Client: The target is the bacterial molybdopterin synthase sulfur carrier subunit: MNAKVRVLFFGRLKDVTGLEEIYISDVKDVESLKKLLFVKFPKLSQEKFSVAINYEIIFGNENLKDNDEIALIPPVSGG

The starting antibody Fv, numbered sequentially along each chain, is: VH: QVQLVETGGGLVQPGGSLRLSCEASEIILSDYYMTWVRQAPGKGLEWVSLILEKRPVVLSDSLKGRFTVSRDNSKNTMNLEMNSLRAGDTAVYYCARISENSYYTIDVWGQGTTVTVSS VL: AIQLTQSPSSLSASVGDRVTITCQATHDIGNHLNWYQQKPGKAPKLLIYDASTLQTGVPSRFSGSGFGTTFTFTISSLQPEDIATYFCHQSHSPISIFGPGTKVEIK

The two are predicted to dock like this:
């Protein structure tokens, strides 16, 4: 089932994307979401970050539900 | 010297609530990722939460629904609201700063504030 | 989730001895393993970050090494003020995971 989600960019990722947030429709899981984001923001594919769904860090691929908030959290080092 | 000072600890009955505050000197908290870490008596360190720019990002699974983290930038403070407290929440609670120099390394710790949940 | 173990759980050594503590991770964490010193009644203090980098102001007798899943912390010449519990900490993700600690005492 495909979802509409809100993606939040933190730290340097705001500069990389030019956005603090974006809504993405028609995605089923985190890996599919990342692929869509990398097409839309090619430089994002070169960044390191962790993913949280609704305030919970995930380590692998997870399914998405409508209205999930997806945070992309870069480490602070490497500036 | 950078200092983090926690306040708000105390004795509380099970089911009760407490609000902890962390105040920083010589740094602006909103420039850093911040974290709460706790340590039960005689036990190791347990991560509680992480807060970024505007909102808490990660809470421990066991604490979801009971604890809320917030930041008041006008007072340069970070807060931990604890509800439905249990004996297992008895611990020293540390406010801590994430380093700018590495991945999510903690480089500055507060002195801690003690929470005791006892019936 | 990533778990850390430490060995030994405690040790006793003489002043001047070389002390070695090992930390094992259940998953590859690169070099994102840190070491903290905690004295009784005090907050932890960062000694080593990124496996081997000495934090500013930390004496050079402390060192660390390792990569991936196995990490080593060494005190080259134990001093009386080094009595403490030492914790490893993985920071490969925003979730902090700590080892159970190693208590170091003087004989």

Consultant: All structures and binding effects here are computed predictions, not measurements.

Client: Does VH Y33D/Y104H weaken or strengthen the grip?

Consultant: It weakens the predicted grip, so the start remains the reference. Both tyrosines pack against the target's Ile73–Val76 stretch, Tyr33 hydrogen-bonding to the backbone of Pro74 and Tyr104 to that of Ile73. The variant cannot be placed reliably; smaller, polar replacements probably suit this nonpolar surface poorly.

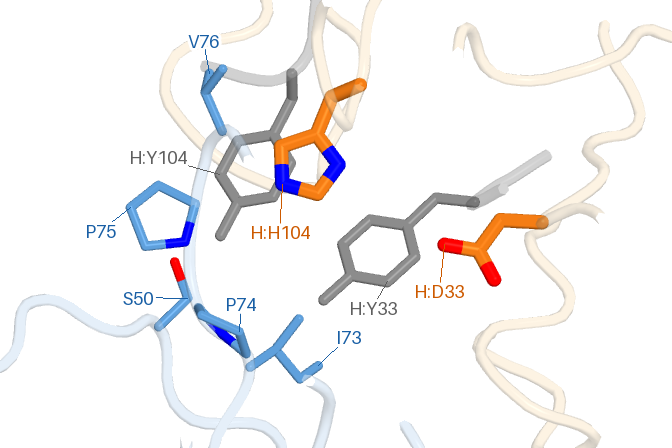
VH Y33D/Y104H near target Ile73–Val76, with old side chains gray, new ones orange and target residues blue. Dashes in these pictures mark polar contacts in a single prediction; some don't hold up in repeat predictions, and the text doesn't count them.

Client: Is VH V58G likely to hurt the interaction?

Consultant: No, the predicted interaction stays about the same, and the reference stands. Val58 only grazes target Tyr55 and Ile57, so there may be little to lose, though the glycine variant's position is uncertain.

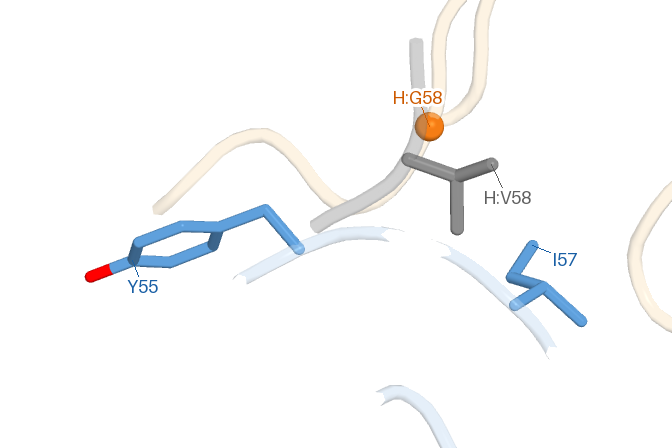
VH V58G beside target Tyr55 and Ile57.

Client: Would VH V57Y/Y104F beat the reference?

Consultant: Yes, by the prediction, and it becomes the reference. VH Tyr57 packs against target Tyr55, which valine hardly reached. VH Phe104 gives up the hydrogen bond but lies against target Ile73 and Pro75. The added aromatic contact may help, though neither edit is tested alone.

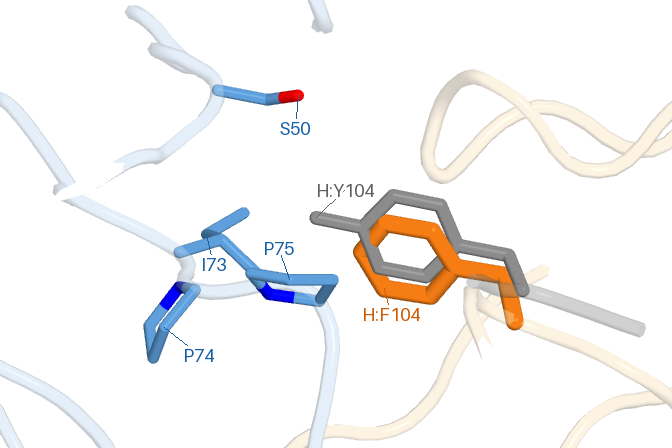
VH Y104F near target Ile73, Pro74 and Pro75.

Client: Does VH Y33F/L52I hold on as well as the reference?

Consultant: No, it is expected to hold less well, and no dependable pose emerges. Phenylalanine lacks the hydroxyl that bonds Tyr33 to the target's Pro74 backbone, while isoleucine reshapes a side chain resting on target Phe10 and Ile73. Either could be responsible.

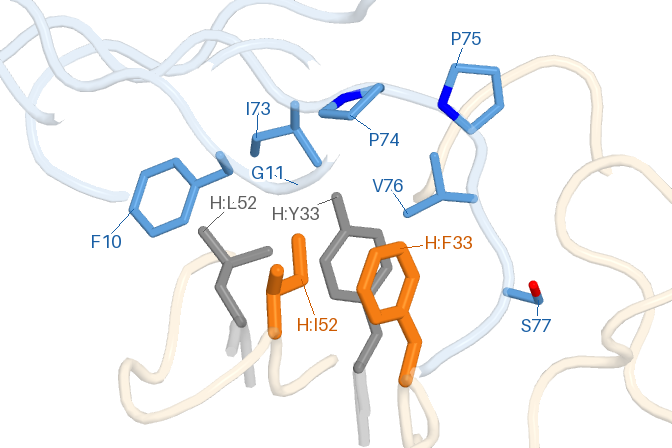
VH Y33F/L52I near target Phe10, Ile73 and Pro74.

Client: What does VH Y57T/F104L with VL S93R do to the grip?

Consultant: The modelled grip is much weaker, with no clear placement. The VH edits remove the rings lying on target Tyr55, Ile73 and Pro75. The VL edit puts a long, positive side chain where serine meets target Phe59. Their effects cannot be separated.

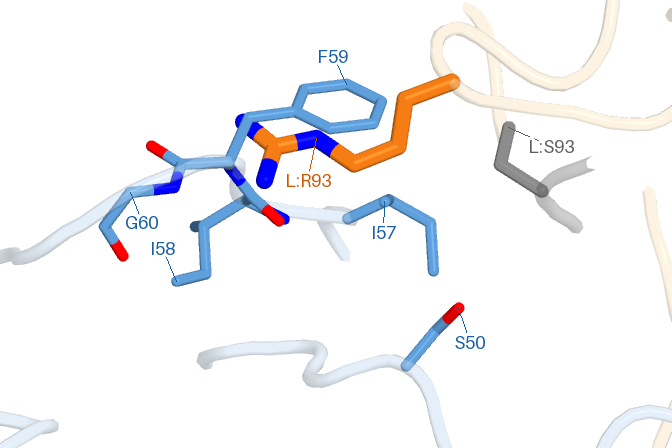
VL S93R near target Ser50 and Phe59, with the variant laid onto the earlier pose.

Client: Is VH Y33R with VL H92Y/S93E likely to hurt?

Consultant: No, it is predicted to help, and becomes the reference. VH Arg33 hydrogen-bonds to the target backbone at both Pro74 and Pro75; arginine's several donors suit exposed carbonyls. VL Tyr92 packs on and hydrogen-bonds to target Lys48, where histidine had no lasting contact. VL Glu93 keeps serine's contact with target Phe59 and adds a hydrogen bond to Ser50. Together, the gains apparently outweigh losses that include VH Glu53's salt bridge to target Lys14.

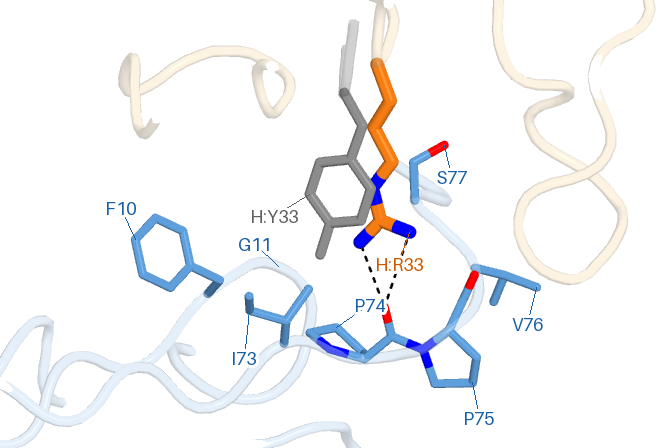
VH Y33R near target Pro74, Pro75 and Ser77.

Client: Would VH L59S/E100F outdo that reference?

Consultant: No, its computed binding falls far short, and the pose is unresolved. VH Leu59 sits against target Tyr55, Ile57 and Ile73, a hydrophobic patch serine would cover poorly. VH Glu100 only skims target Val76–Gly78, though a bulky ring there could also interfere.

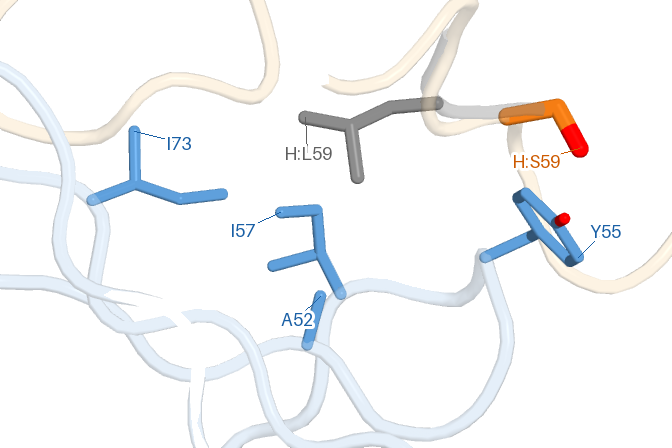
VH L59S near target Tyr55, Ile57 and Ile73.

Client: Does VH Y57I hold on equally well?

Consultant: No, it holds far less well in the prediction. In the reference, VH Tyr57 spans target Leu8, Phe10, Tyr55 and Ala71. Isoleucine yields no trustworthy pose, suggesting that hydrophobicity without the ring's reach and flat face is not enough.

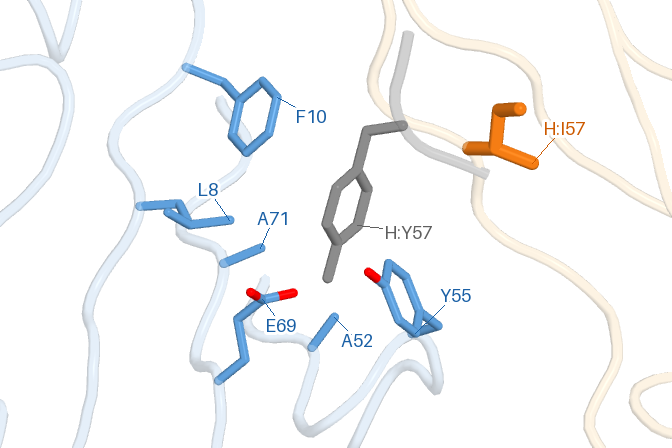
VH Y57I near target Leu8, Phe10, Tyr55 and Ala71, with the variant laid onto the earlier pose.

Client: Does VH P56L/V58A loosen or tighten the grip?

Consultant: It greatly tightens the predicted grip and becomes the reference. In CDR-H2, Pro56 had no consistent contact, whereas Leu56 nestles against target Phe10, Tyr55, Ala71 and Ile73. Ala58 packs on target Ile57 and Phe59, where valine only brushed Tyr55. The pose shifts, and VH Arg55 gains a hydrogen bond to target Tyr55. The pair probably lets the loop seat more closely on this hydrophobic face.

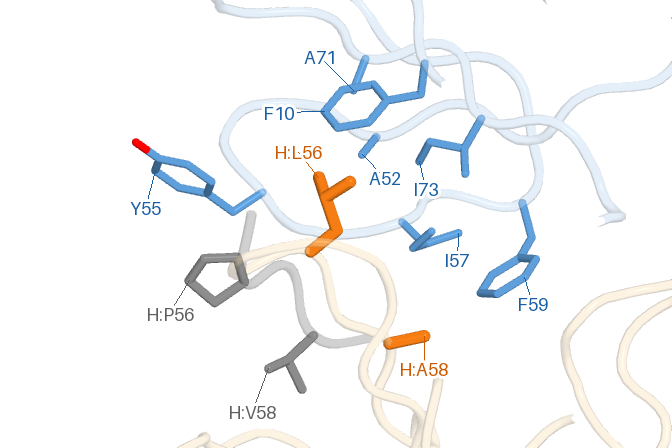
VH P56L/V58A near target Phe10, Tyr55, Ile57 and Ile73, with the old binder laid onto the new pose.

Client: Is VH N101T likely to do harm?

Consultant: No, predicted binding is essentially unchanged, so the reference keeps asparagine. Both side chains make only glancing contact with target Val76.

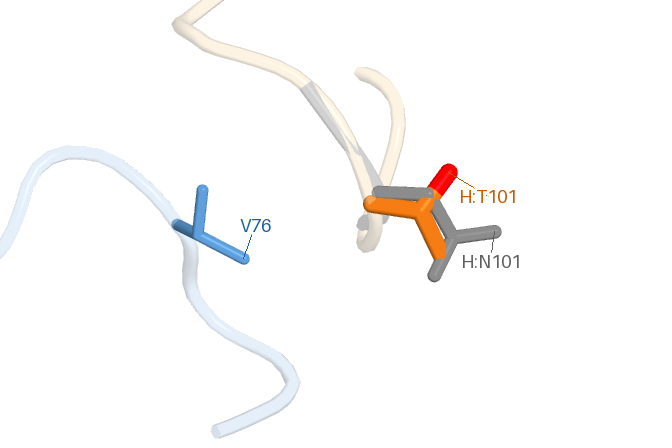
VH N101T beside target Val76.

Client: Would VL Y92H beat the reference?

Consultant: No, it is expected to fall short. Both rings pack on target Lys48, so the contacts alone don't explain it. Tyrosine's larger ring may cover the lysine's aliphatic stem better.

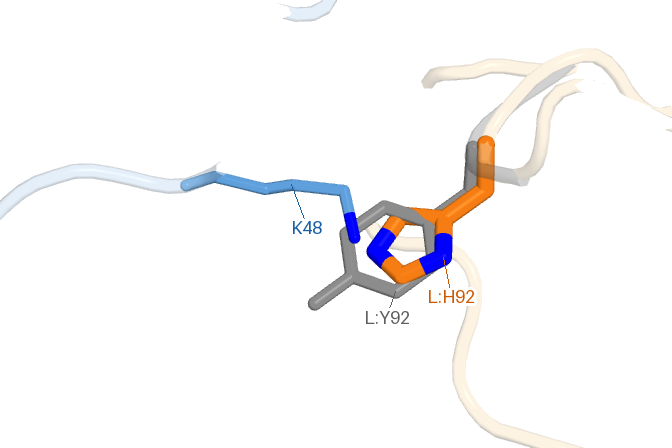
VL Y92H beside target Lys48.

Client: Does VH R55K with VL P94S hold on as well?

Consultant: No, the modelled hold is much weaker. VH Arg55 packs on and hydrogen-bonds to target Tyr55, while lysine scarcely meets it, so the same charge does not preserve the contact. VL Ser94 also only grazes target Phe59, against which proline packed.

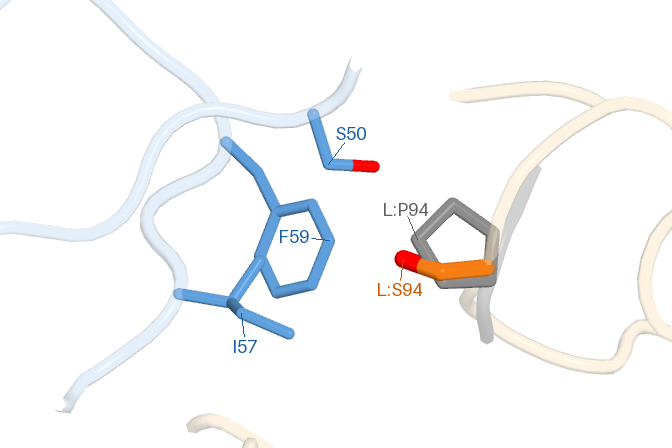
VL P94S near target Ser50, Ile57 and Phe59.

Client: How does VH L52H/N101F affect the grip?

Consultant: It is predicted to weaken it. Leu52 touches target Ile57 and Ile73, but the more polar histidine keeps only Ile73. Phe101 finds no stable contact in place of asparagine's faint one with target Val76. VH Arg33 also loses its hydrogen bond to target Pro74.

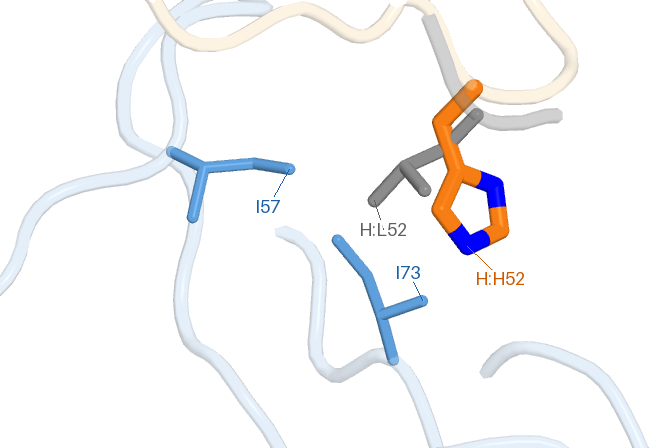
VH L52H near target Ile57 and Ile73.

Client: Is VH Y57V/F104K with VL I95M likely to hurt?

Consultant: Yes, severely, according to the prediction, which finds no convincing pose. VH Tyr57 now pairs backbone to backbone with target Tyr55 and Ile57, and packs on Tyr55 and Glu56. Valine removes its ring, lysine brings charge where VH Phe104 meets target Pro75, and methionine alters the VL contact with target Phe59. Any could contribute.

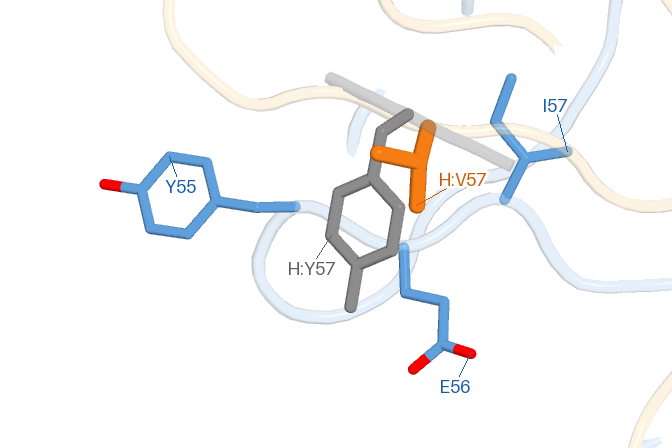
VH Y57V near target Tyr55, Glu56 and Ile57.

Client: Would VL I95P surpass the reference?

Consultant: Yes, in computed binding, and it becomes the reference. Proline packs on target Phe59 as isoleucine did, but VH framework residues Trp47 and Asp61 now join it. Some contacts fade, including VL Pro94 on that ring and VH Leu52 on target Ile73. The compact proline may let Phe59 settle between the two chains.

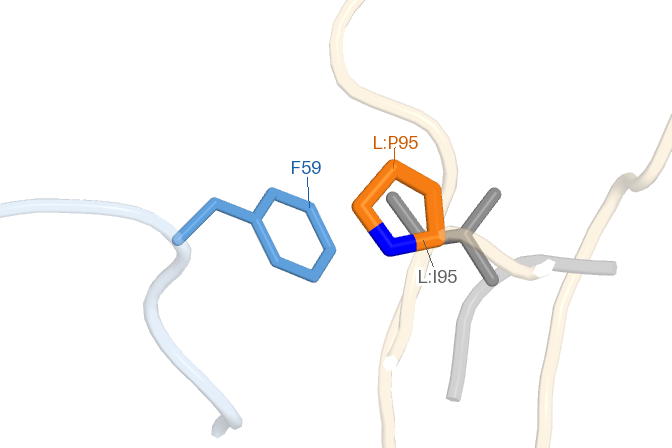
VL I95P beside target Phe59.

Client: Does VH Y57F/S102P with VL P94L hold on as well?

Consultant: No, it is expected to hold far less well. VH Phe57 keeps the backbone pairing and packing but loses tyrosine's hydrogen bond to target Glu56. VH Pro102 loses serine's light touch on target Pro75 and Val76, and may distort CDR-H3. VL Leu94 packs more on target Ile57 and Phe59 than proline did, yet the combination still suffers.

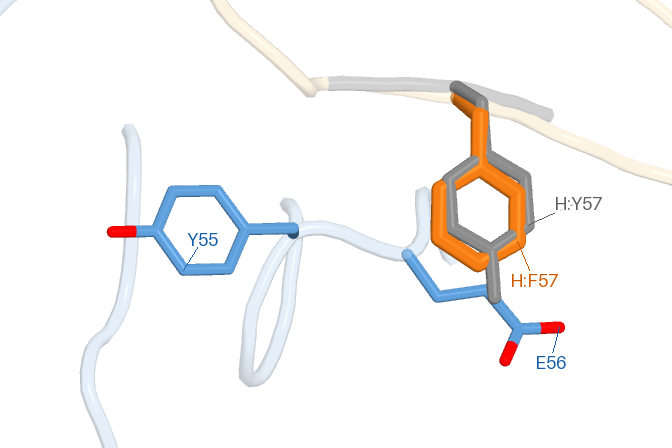
VH Y57F near target Tyr55 and Glu56.

Client: Which design is best overall?

Consultant: The one carrying VH Y33R/P56L/V57Y/V58A/Y104F and VL H92Y/S93E/I95P. It is predicted to bind far better than the start, with a confidently modelled interface.

Its sequence is: VH: QVQLVETGGGLVQPGGSLRLSCEASEIILSDYRMTWVRQAPGKGLEWVSLILEKRLYALSDSLKGRFTVSRDNSKNTMNLEMNSLRAGDTAVYYCARISENSYFTIDVWGQGTTVTVSS VL: AIQLTQSPSSLSASVGDRVTITCQATHDIGNHLNWYQQKPGKAPKLLIYDASTLQTGVPSRFSGSGFGTTFTFTISSLQPEDIATYFCHQSYEPPSIFGPGTKVEIK

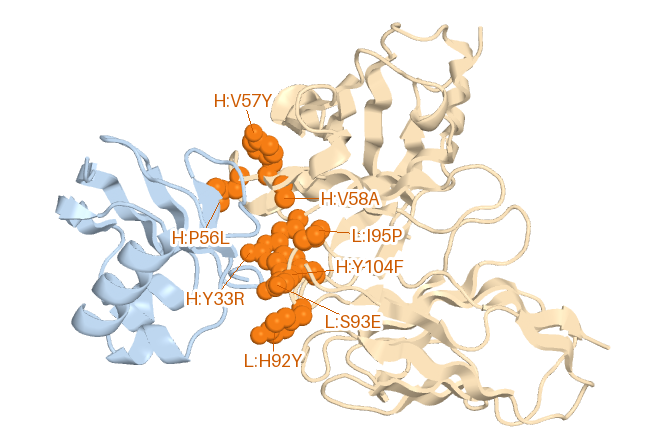
The final complex, with the target pale blue, the binder pale orange and side chains that differ from the start as orange spheres.

Client: What does this target want from a binder?

Consultant: The predictions favor nonpolar cover for target Phe10, Tyr55, Ile57 and Ile73, supplied by VH Leu56, Leu52 and a small Ala58. They favor VH Tyr57 along the target's Tyr55–Ile57 backbone, bonding to Glu56, with VH Arg55 against Tyr55.

Target Phe59 suits a compact VL Pro95, flanked by VH Trp47. Target Pro74 and Pro75 suit a backbone hydrogen-bond donor such as VH Arg33, with the rings of VH Tyr103 and Phe104 on Pro75. Target Lys48 takes VL Tyr92 for packing and VL Glu93 for a salt bridge.

The predictions discourage nonaromatic residues at VH 57 and 104, polar ones at VH 52 and 59, lysine at VH 55, histidine at VL 92 and replacing VL Pro94. Only the warnings against VH Ile57 and VL His92 rest on single edits; the others come from combinations and are less certain.